# Mutating a minibinder against a Marinomonas heme-binding protein

The target was a heme-binding protein from Marinomonas.

Target sequence: MLNIINKKELTTRAALALCSMAIDHAEQLGINICIAVVTTSGQQLASASMNNAPLISQGVAYKKAITAASFGIPTKEWQSKLADRNNTLFALQSEPNFTFLGGGLPIEMEGVVVGAIGISGGSEQQDIDCATKAINSLS

Starting binder: MKIEKKGADVAMEMLEMMDKGEGKTAEEIYDYVMEKYTMTELGREFIKEFKKIVEALIEEKKKQ

Structure prediction before any mutation:
């Protein structure tokens, strides 16, 4: 029986760096995004909204981050995983913290999910590109 | 003994167990995966909610 646990989590400083790096890439693409970075327990460590980003992108970025943290896979992968399971996909759409829209990515270090990032404001692929560039610049 | 698994993979295994049927309830499927696997805190919370989805899907199949 264990009375305490050890877990690996993303630091707040890493979360802030992710936001900054995602913004850098969004500026290169000419888009305005919102970013959310969460732990595996759902604590939001950092967020940012670019000026003129769509207001709804704040909530969508968070939803993407929470989904990716919960499941440990990019949010877009749900589109293929549930392609032949429409009833399941329909039931999941009522969940307030689930999305299959791309732009949510888990952050893995040493083979372990330590958090997730969610990005919204561009096209689906642009949101994914910003998240991917941000994660890759942490190494 | 618990094996670490991503919440997505646990959810898909629950759906596969449901497809195989053989009289299993959503609770039996849930208890099995929660005993066998460890996940992140958010993953565990979602799998608890996912049990309700599996239950509804099982009940839908019984009406056919």
């Amino acid at each position: 029986m264990l009375n305490i646990i050890n877990k690996k989590e993303l630091t707040t400083r890493a979360a802030l760096a992710l936001c900054s790096m995602a913004i850098d890439h969004a500026e290169q693409l000419g888009i305005n995004i919102c970013i959310a970075v969460v732990t595996t327990s759902g604590q939001q460590l950092a967020s940012a909204s670019m000026n003129n980003a769509p207001l709804i992108s704040q909530g969508v970025a968070y939803k993407k981050a929470i989904t990716a943290a919960s499941f440990g896979i990019p949010t877009k992968e749900w589109q293929s995983k549930l392609a032949d399971r429409n009833n399941t996909l329909f039931a999941l759409q009522s969940e307030p913290n689930f999305t299959f829209l791309g732009g949510g990515l888990p952050i893995e270090m040493e083979g372990v999910v330590v958090g997730a990032i969610g990005i919204s404001g561009g096209s689906e692929q642009q949101d994914i590109d910003c998240a991917t560039k941000a994660i890759n610049s942490l190494s | 003994m618990k094996i670490e698994k991503k919440g997505a993979d646990v959810a898909m295994e629950m759906l596969e167990m449901m497809d195989k049927g053989e009289g299993k309830t959503a609770e039996e499927i849930y208890d099995y995966v929660m005993e066998k696997y460890t996940m992140t805190e958010l993953g565990r919370e979602f799998i608890k909610e996912f049990k309700k989805i599996v239950e509804a899907l099982i009940e839908e199949k019984k009406k056919q």

All structures and outcomes here were computed by a prediction model, so real binding may differ.

## Design 1: T40N

Once T40N was adopted, the binder was predicted to bind more tightly. Its loop threonine had rested against the target's own T40. Asparagine kept that contact and added a hydrogen bond to the backbone of target A69, plausibly anchoring the loop, while binder F46 gained packing on target E95 and F98. This became the incumbent.

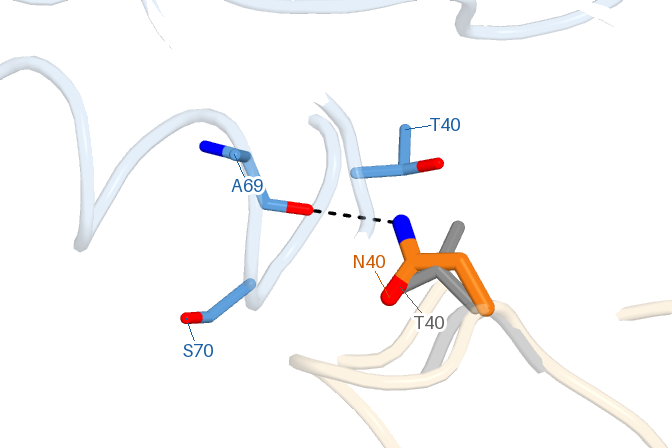
T40N near target T40, A69 and S70, with the old side chain gray, the new one orange and target residues blue. Throughout, dashed lines are the polar contacts of just the one model drawn; the text counts only contacts that most of the models share.

## Design 2: A8W+E49R+L57N

The binder was altered by A8W+E49R+L57N, and its predicted grip loosened sharply. No reliable pose emerged. A8, in helix 1, had nestled against target F71, I73 and W78, where tryptophan may not fit, though the other mutations could share the blame.

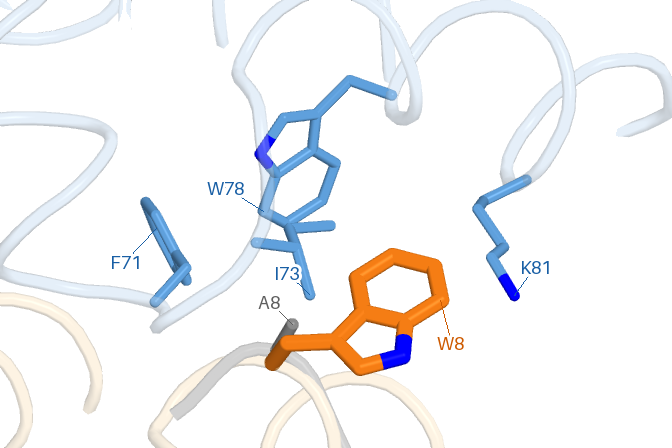
A8W beside target F71, I73, W78 and K81.

## Design 3: L42N

L42N probably impaired binding severely, with the model unable to place the binder convincingly. L42, early in helix 3, had packed against target T40, S41, G42, A69 and S70, and made a backbone hydrogen bond to target T40. Polar asparagine presumably filled this site poorly.

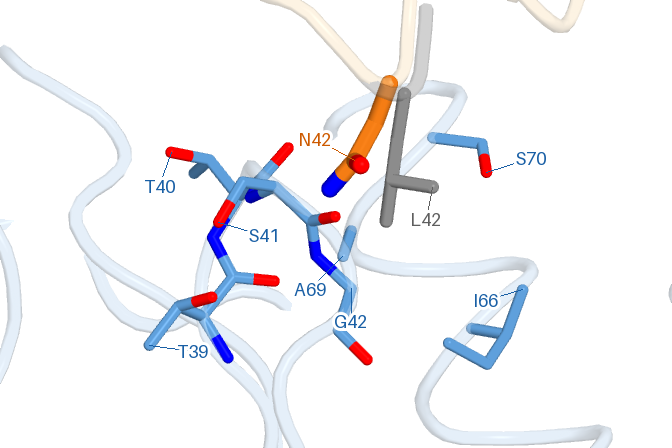
L42N laid onto the incumbent's pose, among target T40, S41, G42, A69 and S70.

## Design 4: G7A+E28D

G7A+E28D was evaluated, and the computed call was strongly unfavorable. The pose became uncertain. G7 had only grazed target S70 and F71, and E28, in helix 2, had no steady partner, so the contacts did not explain the loss.

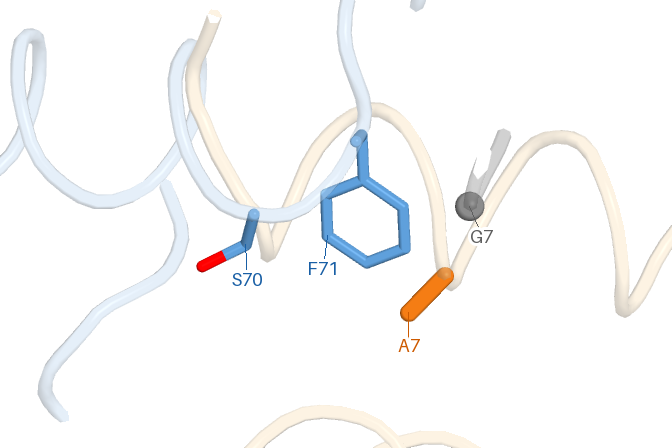
G7A laid onto the incumbent's pose, beside target S70 and F71.

## Design 5: K6F+G43P+L57Q

Next came K6F+G43P+L57Q, predicted to bind far more weakly than the incumbent. It had no dependable pose. Phenylalanine could not keep the salt bridge from the binder's loop residue K6 to target E108, and proline may have crowded target S70 beside helix 3. No mutation could be singled out.

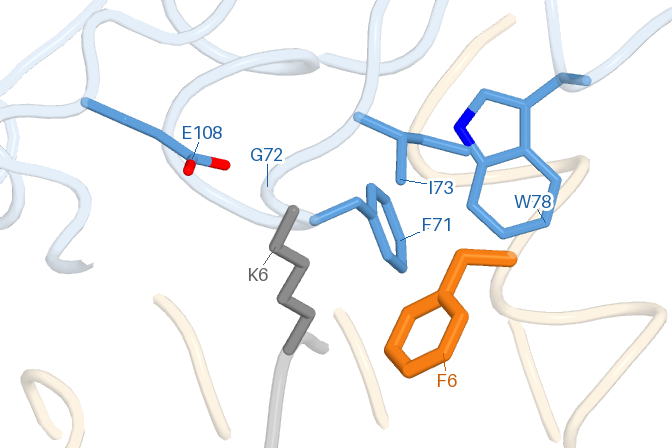
K6F laid onto the incumbent's pose, near target F71, G72, I73 and E108.

## Design 6: D19E+E41S

With D19E+E41S in place, the binder was expected to bind more loosely. Position 19, in helix 1, kept its salt bridge to target R85, but serine only brushed target S41, where E41 had packed. That lost packing was a possible cause, though it was not isolated.

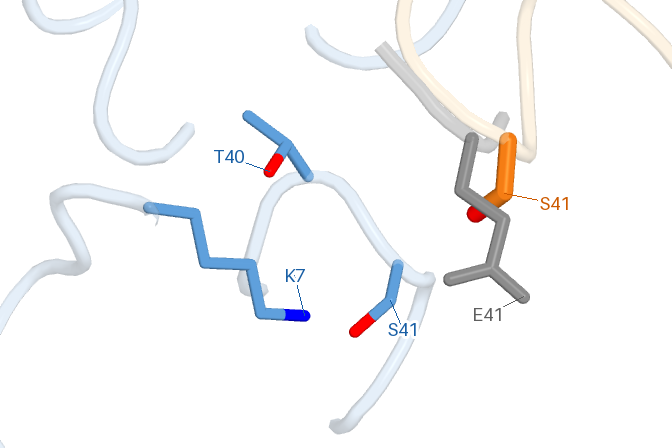
E41S near target K7, T40 and S41.

## Design 7: E41P

E41P altered the binder and tightened its predicted grip. Proline preserved the packing on target S41, and binder E60 gained a hydrogen bond to target N87. Proline suits the first turn of a helix and may have steadied the start of helix 3. The incumbent now carried T40N+E41P.

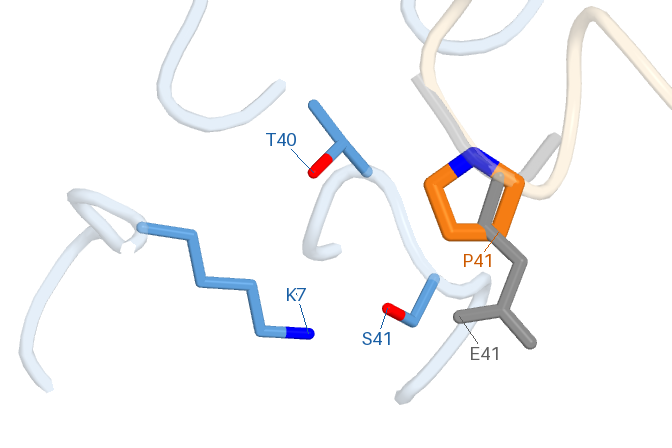
E41P near target K7, T40 and S41.

## Design 8: F50V

F50V probably impaired binding, according to the model. The phenylalanine had reached from helix 3 to target T88 and L92, whereas valine made no steady contact and was apparently too short. Neighboring contacts shifted too, with binder L57 and E60 both losing target N87.

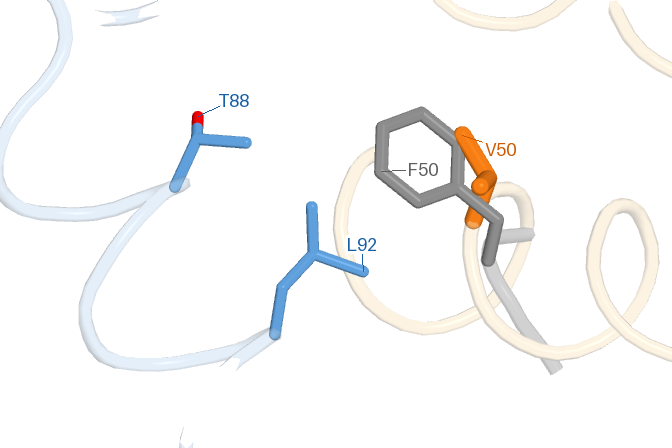
F50V opposite target T88 and L92.

## Design 9: K6Y+E60H

For K6Y+E60H, the predicted effect was strongly unfavorable, and no trustworthy pose remained. K6 had paired with target E108 and hydrogen-bonded to the backbone of target G72, while E60 had bonded to target N87. Losing the lysine again may have mattered, but the two mutations could not be separated.

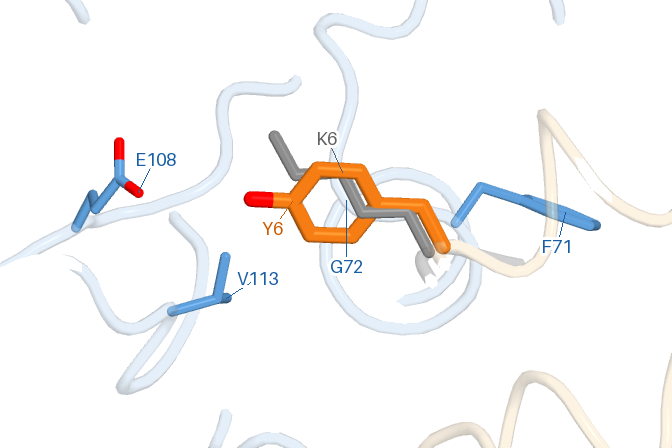
K6Y near target F71, G72, E108 and V113.

## Design 10: L57E

The L57E binder was predicted to bind about as strongly as the incumbent. Leucine, late in helix 3, had packed on target N87 and T88. Glutamate kept the T88 packing and added a hydrogen bond there, while binder E60 lost its bond to N87. The trade looked even, suggesting that position 57 need not be hydrophobic. The incumbent stayed.

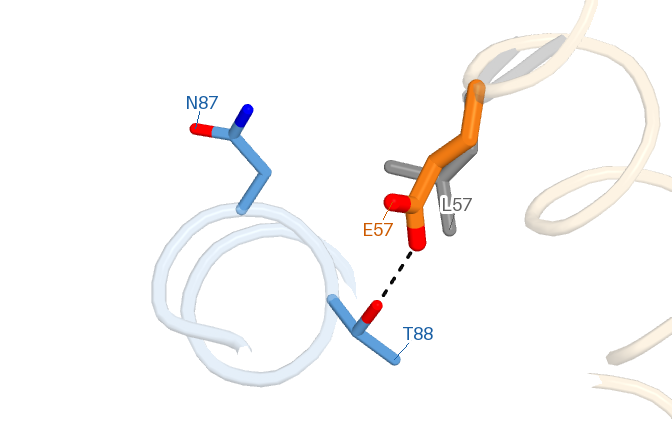
L57E beside target N87 and T88.

## Design 11: A8K+A11K

Once A8K+A11K was introduced, the binder was predicted to bind far more loosely. Its placement became unreliable. A8 had sat snugly on target F71, I73 and W78, and A11 had skimmed F71 and W78. Long, charged lysines likely suited this hydrophobic patch poorly.

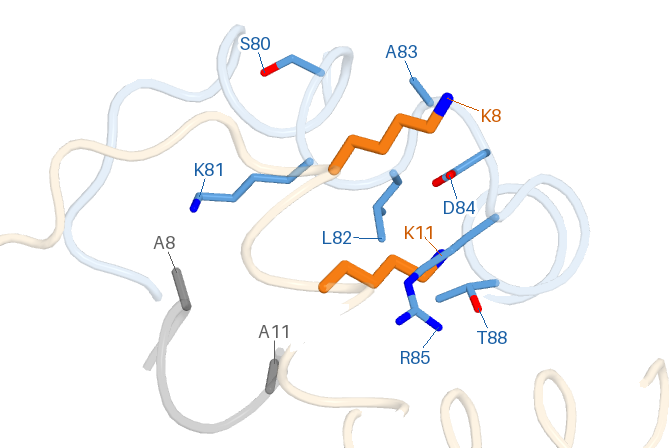
A8K+A11K laid onto the incumbent's pose, with target K81, L82, R85 and T88 among the residues drawn.

## Design 12: D19Y+L57W

The binder received D19Y+L57W, and its modelled grip loosened greatly, leaving no credible pose. Tyrosine gave up the charge that had paired with target R85, and tryptophan added bulk beside target N87 and T88. Either could have been responsible.

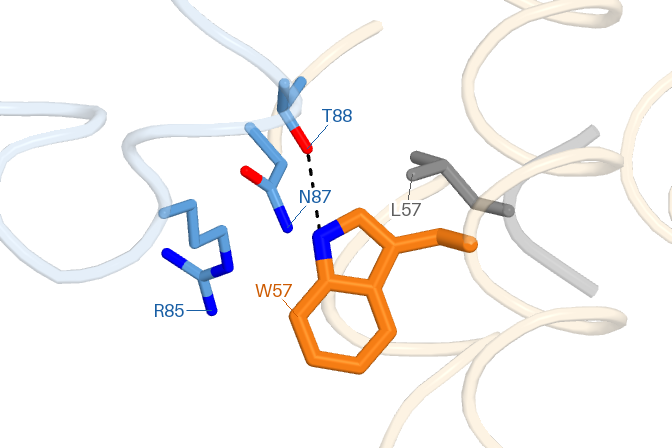
L57W near target R85, N87 and T88.

## Design 13: G7A+E16D+F46M

G7A+E16D+F46M probably improved binding, the model suggested. In helix 1, A7 packed on target F71, and D16 formed a salt bridge with target R85, which E16 had scarcely reached. In helix 3, flexible M46 kept target F71 and E95 but traded L92 and F98 for S70 and N97.

No mutation could claim the credit alone, but G7A was evidently tolerable here, casting suspicion on E28D in design 4. All three joined the incumbent.

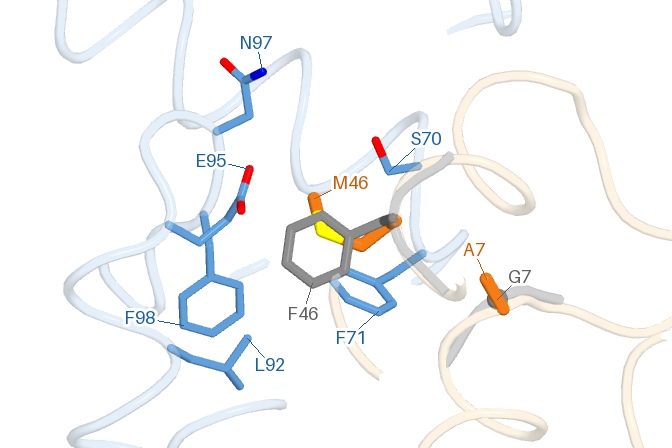
F46M and G7A with target S70, F71, L92, E95, N97 and F98.

## Design 14: K6M+M12I+F50W

K6M+M12I+F50W was assessed, and the computed call was unfavorable. M6 packed on target G72 and I73 but lost lysine's hydrogen bond and salt bridge. Position 12 moved from target K81 to W78, and W50 gained target F71 and W78 while losing T88. The new packing perhaps failed to repay the lost polar bonds.

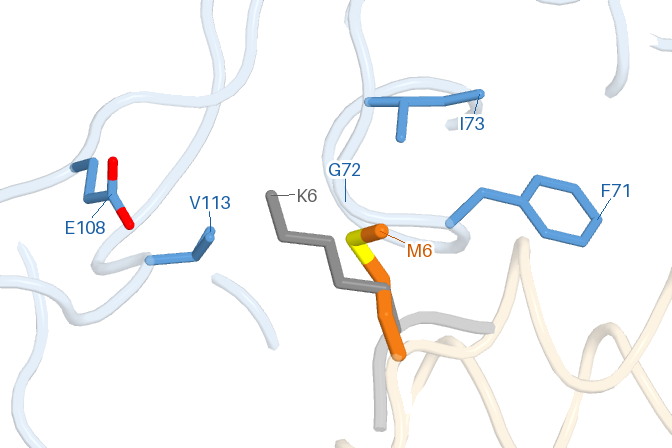
K6M near target F71, G72, I73, E108 and V113.

## Design 15: M18R+E49V

Next was M18R+E49V, predicted to bind more strongly than the incumbent. M18 had brushed target R85, and R18 made no steady contact. Valine removed a negative charge from helix 3 next to target E95, plausibly easing repulsion, though its effect was not isolated. Binder F50 shifted from target T88 onto F71 and W78, while M46 lost target S70 and N97. Both mutations were kept.

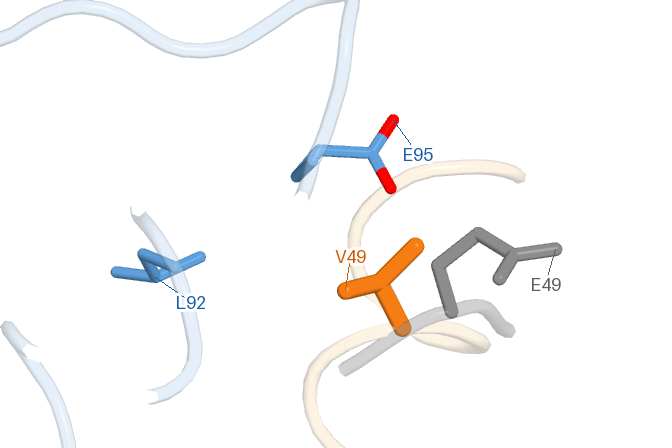
E49V beside target L92 and E95.

## Design 16: G43A+I53L

With G43A+I53L adopted, the binder was expected to bind much more loosely. G43 had made a backbone hydrogen bond to target S70, which alanine lost, perhaps because its methyl group prevented a close approach. Leucine kept target T88 and L92 but lost isoleucine's packing on A91. Binder R18 also came near the like-charged target R85. Any of these could have contributed.

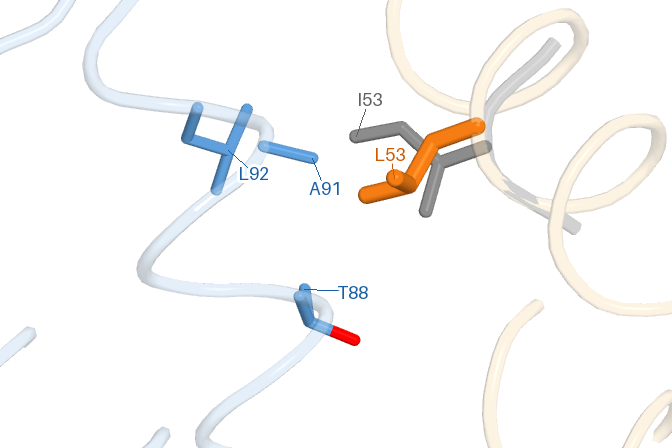
I53L against target T88, A91 and L92.

## Design 17: M12D

M12D probably impaired binding greatly, by the model's estimate. Methionine had packed against target K81, and aspartate formed a salt bridge with it instead. That pairing apparently could not replace a long nonpolar side chain beside the target's hydrophobic patch.

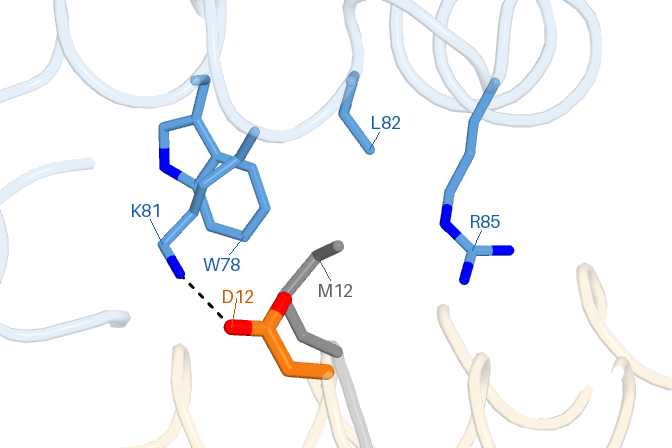
M12D near target W78, K81, L82 and R85.

## The overall best design

Design 15 was the best, carrying G7A+E16D+M18R+T40N+E41P+F46M+E49V. It was predicted to bind far better than the starting binder, with a confidently modelled interface.

Final binder: MKIEKKAADVAMEMLDMRDKGEGKTAEEIYDYVMEKYTMNPLGREMIKVFKKIVEALIEEKKKQ

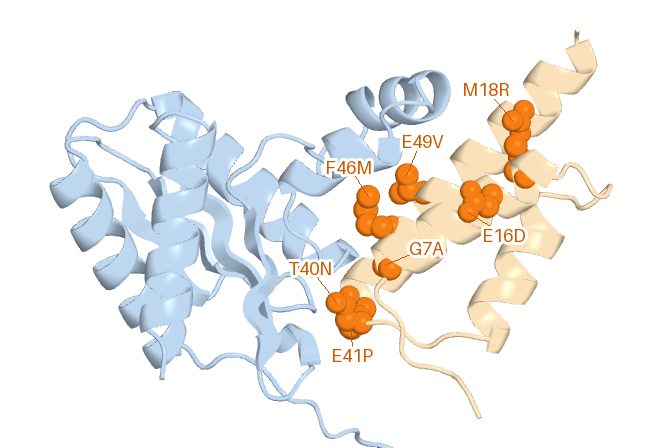
The final complex, with the target pale blue, the binder pale orange and side chains that differ from the start as orange spheres.

## What this target wants

The predictions favored nonpolar packing around target F71, W78 and L92, with small alanines at binder positions 7 and 8, methionine at 46 and phenylalanine at 50. Binder M12 covered target K81, L15 lay on R85 and T88, and I53 met T88, A91 and L92. Around the start of helix 3, they favored N40 bonding to the target backbone, proline at 41, leucine at 42 and glycine at 43 close to target S70.

The favored designs also matched charges at the edges: binder K6 with target E108, binder D16 and D19 with target R85, and a neutral residue at 49 beside target E95. Position 57 tolerated glutamate.

The clearest things to avoid, each modelled alone, were asparagine at 42, aspartate at 12 and shrinking F50 to valine. Enlarging A8 or replacing K6 or G43 also looked risky, though those changes always came with other mutations.